The target is a DUF1844 domain-containing protein from an Actinomycetes bacterium: MTNIEETPQDEPFADGDEVDALRRELADADPGVVISNHCYGLFELAAVYLSEMPPRLNAAQVAIDALAALVETMGDRLGEAQVPLNEALAQLRLAWVQLSAVPSPDPKSGAATEGTSEVAPD

The starting binder is a 122-residue nanobody: QVQLQESGGGLVQAGGSLRLSCAASGRTDDIYAMGWFRQAPGKEREFVAAVYWRIGITYNADSVKGRFTISRDNAKNTVSLQMNSLKPEDTAVYYCAASTDYSWRNEDDIYWGQGTQVTVSS

A model of the two together, with the target as the first chain:
């Protein structure tokens, strides 16, 4: 415990300051703009899940469903973000389908080349 | 350590087109996203477009939507920005960027190219 400074306390202070600044900005902002930013957060979350090796398809679906619900419910109250968020949703849905259809190598045949070295497992 | 090398900038008349390229080298296995930012004289650097590297999902700033298209070539570790219908306000230094985090918020995880000048004359 002595010299291994994995302690999380040093990092939370910087994050806490950014969180406090964000909270003040949210309190003053137009609700449609605030919700649009949350929608972009859900888009980012889904993209992260889909980018994992292997893809986290179930987790991505949760984020995609949440994004879809907000975009559909908010409609034109999203203002200028409505069109780009609908485009983002379409991209996520396509990527999800494409990743869910990727065939895995058949281990029984042994012909699949799975020997790709992964230096970044997590 | 990711190294980024831009190319393709130059002088073009309004209404014209340019294609920027950026090649990534070094520890590219850790890249989650690549993109382009730009900085006009006297202005802050602003986001232009990005692609989530593994899954190919793209997103653009509103100011360039419909005119700029980002694309990737995973085999060459390159990202390109096709810029059509250029306007004088697109004049800026364009920077390639790569993030090894899932967001653009942590400066320690963002790698920048040297920048390439794009000048759009009227």
């Amino acid at each position: 415990m002595t010299n291994i400074e994995e302690t999380p306390q040093d990092e939370p202070f910087a994050d806490g300051d950014e969180v406090d600044a964000l909270r003040r900005e949210l309190a003053d902002a137009d609700p449609g703009v605030v919700i649009s930013n949350h929608c972009y957060g859900l888009f980012e979350l889904a993209a992260v899940y889909l980018s994992e090796m292997p893809p986290r398809l179930n987790a991505a679906q949760v984020a995609i469903d949440a994004l879809a619900a907000l975009v559909e419910t908010m409609g034109d109250r999203l203002g200028e973000a409505q069109v780009p968020l609908n485009e983002a949703l379409a991209q996520l849905r396509l990527a999800w389908v494409q990743l869910s259809a990727v065939p895995s190598p058949d281990p029984k045949s042994g012909a699949a080349t799975e020997g790709t070295s992964e230096v970044a497992p997590d | 350590q990711v190294q980024l090398q831009e190319s393709g900038g130059g002088l073009v008349q309004a209404g014209g087109s340019l294609r920027l390229s950026c090649a990534a080298s070094g520890r590219t296995d850790d890249i989650y996203a690549m993109g382009w930012f730009r900085q006009a004289p006297g202005k802050e650097r602003e986001f232009v477009a990005a692609v989530y590297w593994r899954i190919g999902i793209t997103y653009n700033a509103d100011s360039v939507k419909g005119r700029f298209t980002i694309s990737r070539d995973n085999a060459k570790n390159t990202v390109s920005l096709q810029m059509n219908s250029l306007k004088p306000e697109d004049t800026a230094v364009y920077y390639c960027a790569a993030s090894t985090d899932y967001s653009w918020r942590n400066e320690d995880d963002i790698y920048w190219g040297q920048g390439t000048q794009v000048t759009v004359s009227s």

The site is mostly helical. It takes in target residues Phe43, Glu44, Ala47, Val48, Leu50 and Ser51, the loop residue Met53, and a second helical stretch with Gln91, Ala95 and Leu99. Residues are numbered sequentially along each chain, without an antibody numbering scheme. All structures and binding changes here come from computation, and none has been measured in the lab.

The starting binder works mainly through CDR2. Its Tyr52, Ile55, Ile57 and Tyr59 cover a largely nonpolar patch around the target's Phe43 and Ala47, while its Arg54 and Thr58 make hydrogen bonds at the edges.

## Mutant 1

Asp29Pro/Thr58Gln/Arg105Pro seems to diminish predicted affinity. Before the edits, binder Thr58 in CDR2 hydrogen-bonds through its backbone to target Gln91, Arg105 in CDR3 grazes target Glu44, and Asp29 in CDR1 has no stable contact. The mutant has no reliable placement on the target. Proline restricts the backbone and could distort either loop, but the three effects cannot be separated.

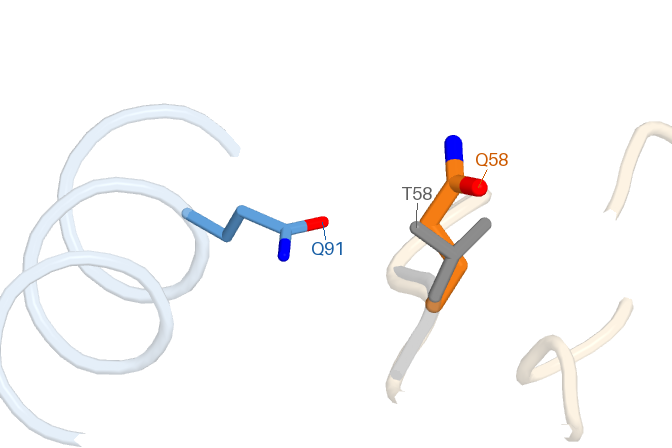
Thr58Gln beside target Gln91, with the old side chain in gray, the new one in orange and the target in blue. Dashes in these pictures mark polar contacts in a single prediction; a bond that most other predictions lack is treated as absent in the text.

## Mutant 2

Tyr32Leu/Gly56Leu is expected to weaken binding. In the starting design, binder Tyr32 in CDR1 brushes target Ser51, and Gly56 in CDR2 brushes target Gln91. With the leucines in place, the prediction settles on no convincing complex. Such light contacts explain little, though glycine may permit a turn that leucine strains.

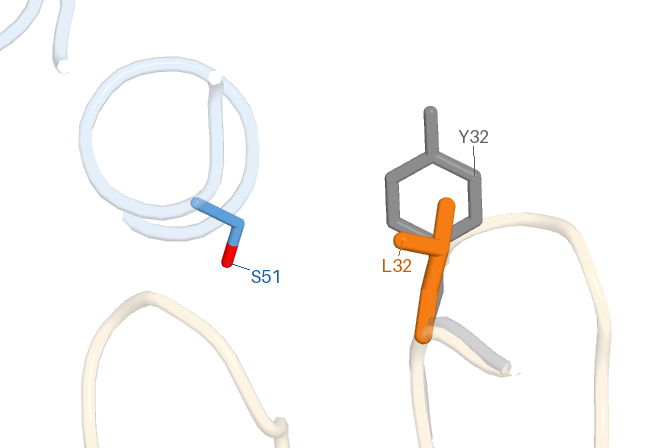
Tyr32Leu near target Ser51, with the mutant overlaid on the earlier pose.

## Mutant 3

With Asp29Tyr/Tyr59Leu, predicted binding suffers. Binder Tyr59 rests against target Phe43, whereas Asp29 holds nothing steadily. Leucine keeps position 59 hydrophobic but gives up the ring-to-ring pairing. That could matter, although the mutant's position is too uncertain to inspect and the new tyrosine may also contribute.

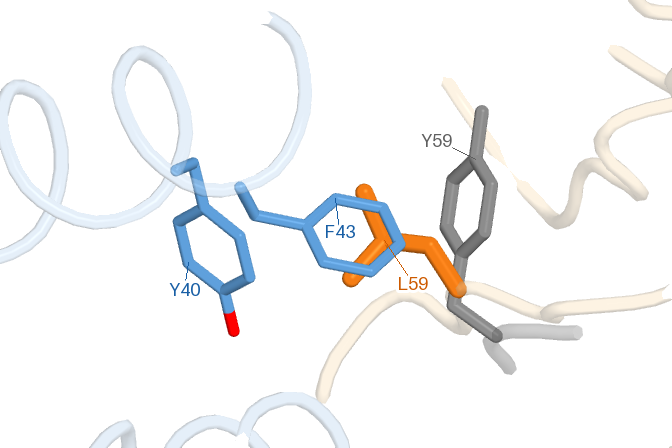
Tyr59Leu with target Tyr40 and Phe43.

## Mutant 4

In the Thr58Ile variant, predicted recognition of the target is poorer than in the best design so far, still the starting sequence. No dependable pose emerges. Binder Thr58 bonds to target Gln91 through its backbone, which isoleucine also has, so that contact does not explain the loss. The side-chain hydroxyl may help hold the loop in this sequence.

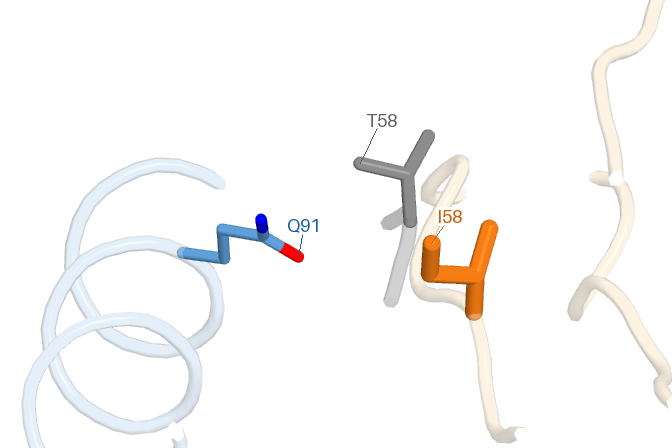
Thr58Ile next to target Gln91.

## Mutant 5

The computed affinity conferred by Tyr52Trp/Thr58Ser/Tyr59Trp trails that of the best design so far. Binder Tyr52 lies on target Phe43 and Ala47, Tyr59 shares Phe43, and Thr58 bonds to Gln91. The mutant cannot be placed with confidence. Two larger rings might crowd Phe43, but the serine edit is not ruled out.

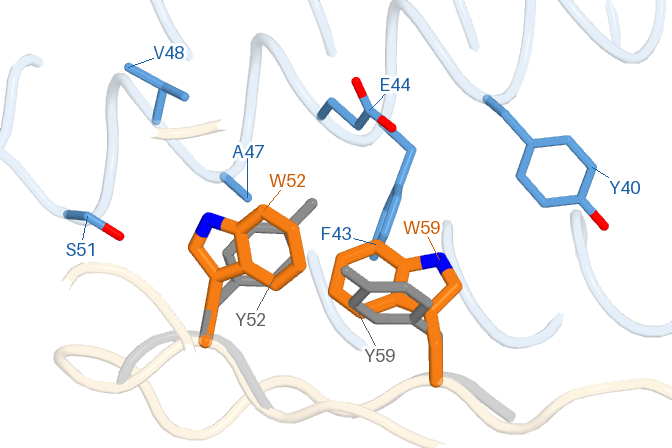
Tyr52Trp and Tyr59Trp overlaid on the earlier pose, around target Tyr40, Phe43, Glu44 and Ala47.

## Mutant 6

Ile55Val/Gly56His seems to lower modelled affinity. Binder Ile55 originally covers target Ala47 and Leu50, and its neighbour Gly56 only skims Gln91. The new contacts are unknown because the docking is unreliable. Valine has less reach over the nonpolar patch, and histidine adds bulk where there was no side chain, so either could be responsible.

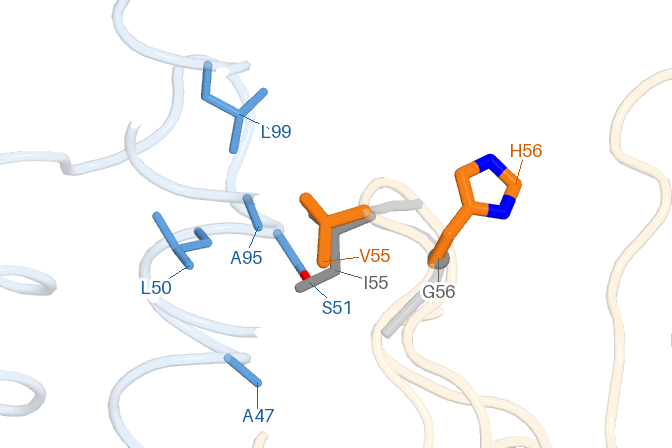
Ile55Val and Gly56His near target Ala47, Leu50, Ser51, Ala95 and Leu99.

## Mutant 7

Ile57Val/Tyr102Thr is expected to improve binding. Binder Ile57 in CDR2 touches target Phe43, Gln91, Leu92 and Ala95, and valine keeps only Phe43 and Gln91. In CDR3, Thr102 meets target Val48 as the tyrosine did. The pose shifts, so the smaller side chains may let the binder seat more comfortably, though neither edit can be credited alone. Both are carried forward.

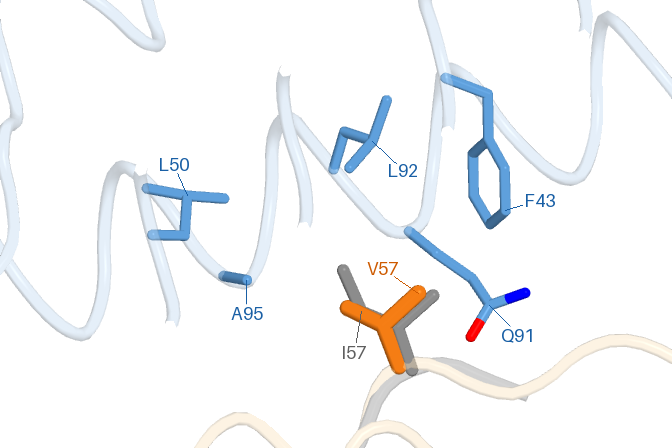
Ile57Val among target Phe43, Leu50, Gln91, Leu92 and Ala95.

## Mutant 8

When Thr58Ile is made on this new background, predicted binding suffers badly. Binder Thr58 here has a further hydrogen bond to target Gln91 besides the backbone one. Isoleucine has no hydroxyl to offer, and the mutant finds no trustworthy pose. The polar side chain appears to matter in this sequence, and mutant 7 remains the best design so far.

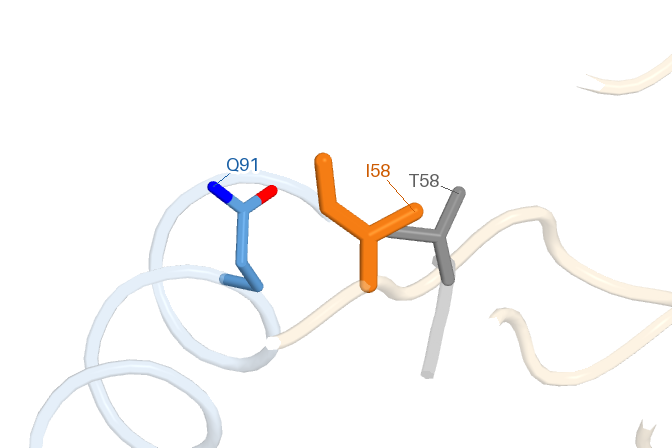
Thr58Ile and target Gln91, on the mutant 7 background.

## Mutant 9

In the Tyr52Phe/Arg54Lys/Val57Ile variant, computed recognition is far poorer than in the best design so far. Binder Tyr52 sits on target Phe43 and Ala47, and Val57 on Phe43 and Gln91. Arg54 bonds to the backbone of target Ser51 and leans on Met53. Each edit looks conservative, yet together they leave no credible complex. Lysine keeps the charge but lacks arginine's flat, hydrogen-bonding head, which is one possible cause.

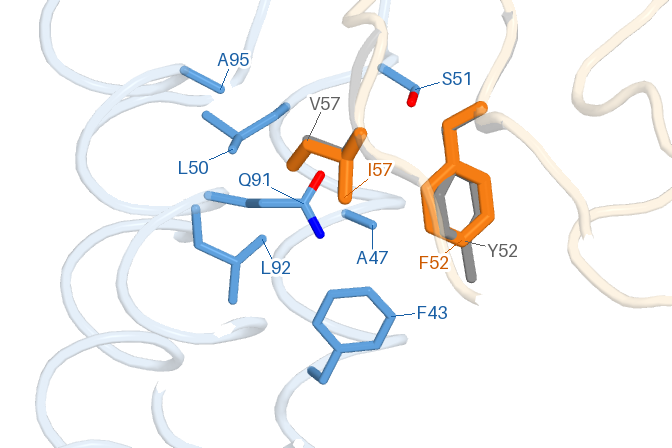
Tyr52Phe and Val57Ile overlaid on the earlier pose, near target Phe43, Ala47, Gln91 and Ala95.

## Mutant 10

The predicted affinity conferred by Ala33Lys exceeds that of the best design so far. Neither alanine nor lysine at this CDR1 position holds a steady target contact, so direct contacts do not explain the gain. The pose shifts, and afterwards binder Tyr32 rests on target Ser51 and Val57 reaches Leu92. The lysine may reshape nearby loops, or its charge may suit an acidic target. It is kept.

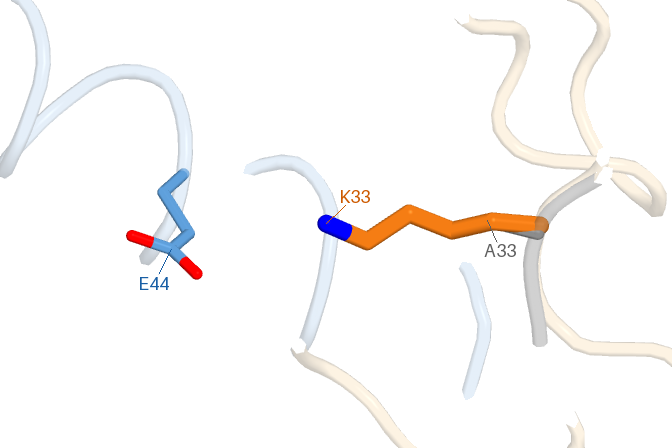
Ala33Lys shown with target Glu44.

## Mutant 11

Tyr32Asn/Arg54Thr/Thr58Tyr seems to cut predicted affinity sharply. All three binder positions touch the target beforehand: Tyr32 at Ser51, Arg54 at Ser51 and Met53, and Thr58 at Gln91. Asparagine and threonine probably fall short of the old partners, while tyrosine adds a large ring at position 58. With no well-defined pose, the loss cannot be assigned to one edit.

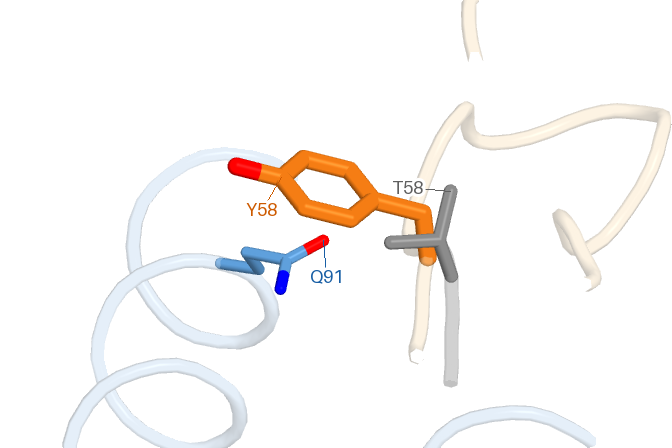
Thr58Tyr beside target Gln91.

## Mutant 12

Tyr32Asp/Tyr52Trp/Tyr59Arg is expected to weaken binding greatly. Binder Trp52 keeps target Phe43 and Ala47 and adds Glu44. Arg59 keeps Phe43, adds Tyr40 and forms a salt bridge with Glu44. However, the pose moves, Asp32 loses the tyrosine's contact with Ser51, and Val57 leaves target Leu92. New contacts, even a salt bridge, do not guarantee a better prediction. The added negative charge at position 32 may also be unwelcome against this acidic target.

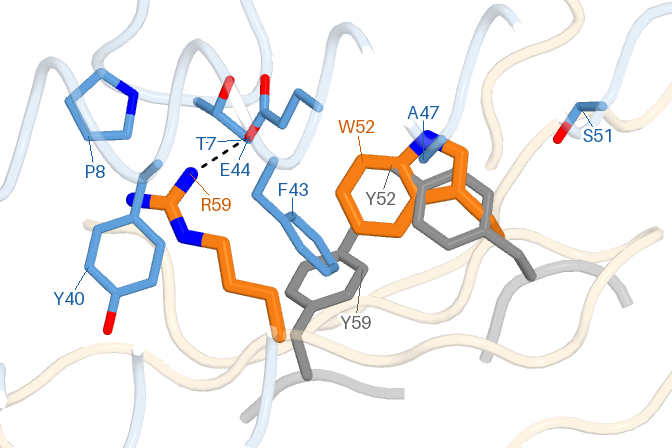
Tyr52Trp and Tyr59Arg with target residues including Tyr40, Phe43, Glu44 and Ala47.

## Mutant 13

With Ile55Val/Gly56Asp/Val57Ile, modelled binding suffers heavily. Binder Val55 holds target Leu50 but no longer covers Ala47. Ile57 keeps Phe43 and trades Gln91 and Leu92 for Ala47 and Ala95, while Asp56 grazes Gln91 as glycine did. Framework Lys65 also loses its contact with target Pro84. In effect a methyl group moves from position 55 to 57, which may fit the patch less well, though the aspartate could carry its own cost.

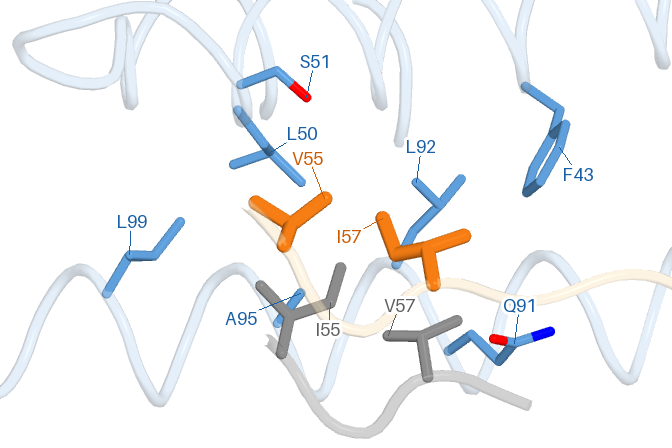
Val57Ile and Ile55Val near target Phe43, Leu50, Gln91, Leu92 and Ala95.

## Mutant 14

In the Arg54Thr/Val57Thr/Tyr59Ile variant, predicted recognition falls far below that of the best design so far. The edits remove the binder arginine that reaches target Ser51 and Met53, put a hydroxyl where Val57 meets Phe43, Gln91 and Leu92, and take the Tyr59 ring off Phe43. No reliable arrangement results. Threonine matches valine's shape, but its polarity may suit that mostly nonpolar spot poorly. The other two edits are also plausible causes.

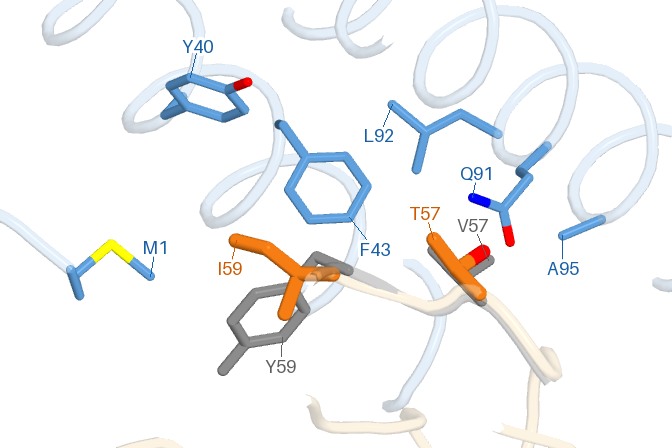
Val57Thr and Tyr59Ile overlaid on the earlier pose, near target Tyr40, Phe43, Gln91 and Leu92.

## Mutant 15

The computed affinity conferred by Asp30Arg/Thr58Ile/Ser99Thr exceeds that of the best design so far. Binder Ile58 keeps the backbone hydrogen bond to target Gln91 and gives up the other. Positions 30 in CDR1 and 99 in CDR3 have no steady contact before or after. Elsewhere, binder Tyr32 and Tyr52 gain hydrogen bonds to target Glu44, and Tyr52 also presses against it. Val57 releases target Leu92, Tyr59 releases Phe43, and Lys65 releases Pro84.

Thr58Ile alone lowered the prediction twice, so its effect appears to depend on the surrounding sequence, which now includes Lys33, Arg30 and Thr99. The bonds to Glu44 may compensate for the lost hydroxyl, and replacing aspartate with arginine may suit the target's charge. No edit is isolated, and all three are carried forward.

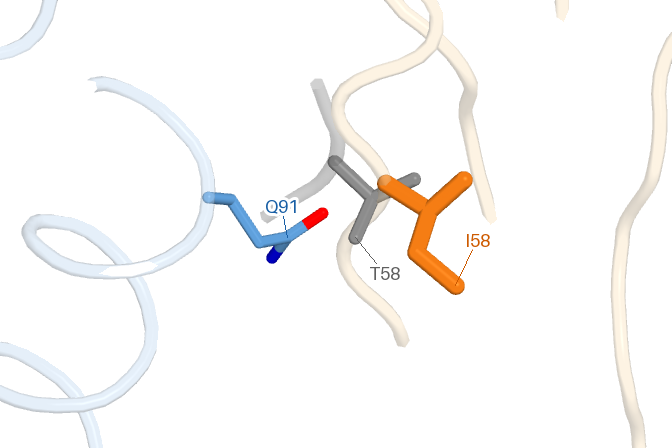
Thr58Ile at target Gln91, in mutant 15.

## Mutant 16

Tyr32Phe seems to leave predicted affinity about intact. Binder Phe32 still lies on target Val48 and Ser51, but without the hydroxyl it loses the hydrogen bonds to Glu44 and the Val48 backbone. Binder Tyr52 also lets go of Glu44, and Arg54 lies less closely on Ser51. In exchange, Tyr59 regains target Phe43, Lys65 regains Pro84, and Thr102 regains Val48. The hydroxyl looks dispensable, perhaps because this packing makes up for it. With no clear gain, Tyr32 stays.

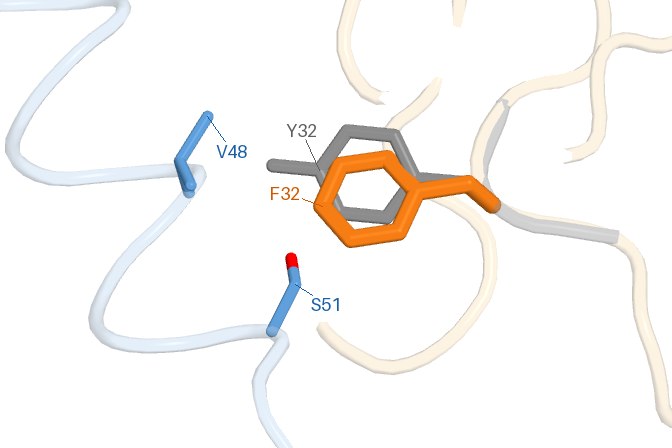
Tyr32Phe with target Val48 and Ser51, the previous binder overlaid on the new pose.

## Mutant 17

Ile55Val is expected to weaken binding severely. As in mutant 13, binder Val55 keeps target Leu50 and loses Ala47. The pose shifts, Tyr32 and Tyr52 lose their hydrogen bonds to target Glu44, and Tyr52 comes off Phe43. Isoleucine's extra methyl group probably fills the space over the small Ala47 and steadies the whole loop. This single edit suggests that valine also contributed to the losses in mutants 6 and 13. Ile55 stays.

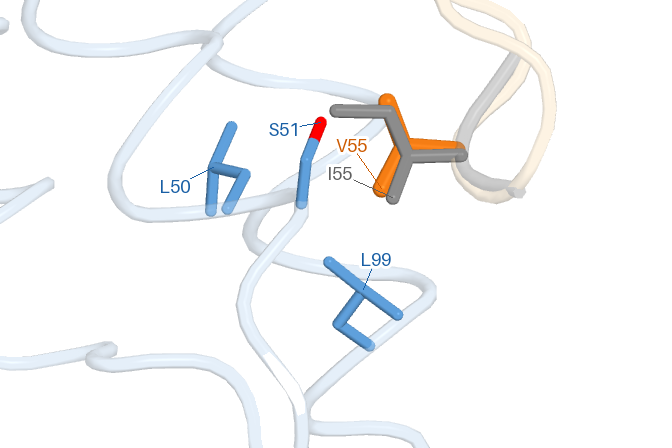
Ile55Val near target Leu50, Ser51 and Leu99, the previous binder overlaid on the new pose.

## The resulting design

The best design overall is mutant 15, which carries Asp30Arg/Ala33Lys/Ile57Val/Thr58Ile/Ser99Thr/Tyr102Thr. It is predicted to bind far better than the starting nanobody, although confidence in its modelled interface is only moderate.

Its sequence is: QVQLQESGGGLVQAGGSLRLSCAASGRTDRIYKMGWFRQAPGKEREFVAAVYWRIGVIYNADSVKGRFTISRDNAKNTVSLQMNSLKPEDTAVYYCAATTDTSWRNEDDIYWGQGTQVTVSS

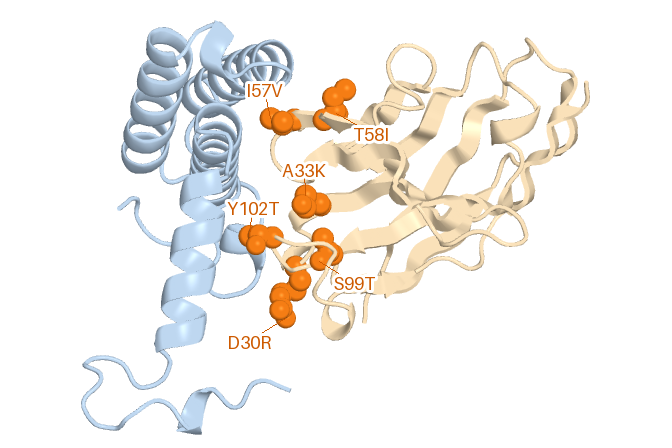
The final complex, with the target in pale blue, the binder in pale orange and the side chains that differ from the start as orange spheres.

## What this target wants

The predictions favor a binder whose CDR2 fits closely over the target's nonpolar patch. The clearest requirement is isoleucine at binder position 55, spanning target Ala47 and Leu50. Around it, they favor Tyr52 on target Phe43 and Ala47 with a hydrogen bond to Glu44, Arg54 reaching the Ser51 backbone and Met53, and a compact valine at 57 against Phe43 and Gln91. Those three preferences rest on combined edits and are less certain.

Binder position 58 supplies a backbone hydrogen bond to target Gln91, and its preferred side chain depends on context. Position 32 does well with an aromatic ring over target Val48 and Ser51, with or without the hydroxyl. A small threonine serves at 102, ending up against target Glu44. Lysine at 33 helps the prediction without a steady contact, and arginine at 30 accompanies a further gain.

The predictions argue most directly against shortening Ile55 to valine. Mutants that replace Tyr52, Arg54, Gly56 or Tyr59, put prolines in the loops, or give position 32 a nonaromatic side chain also fare worse, though always with other edits present. More contacts are not reliably better here, and the modelled gains come with changes in how the binder meets the site as a whole.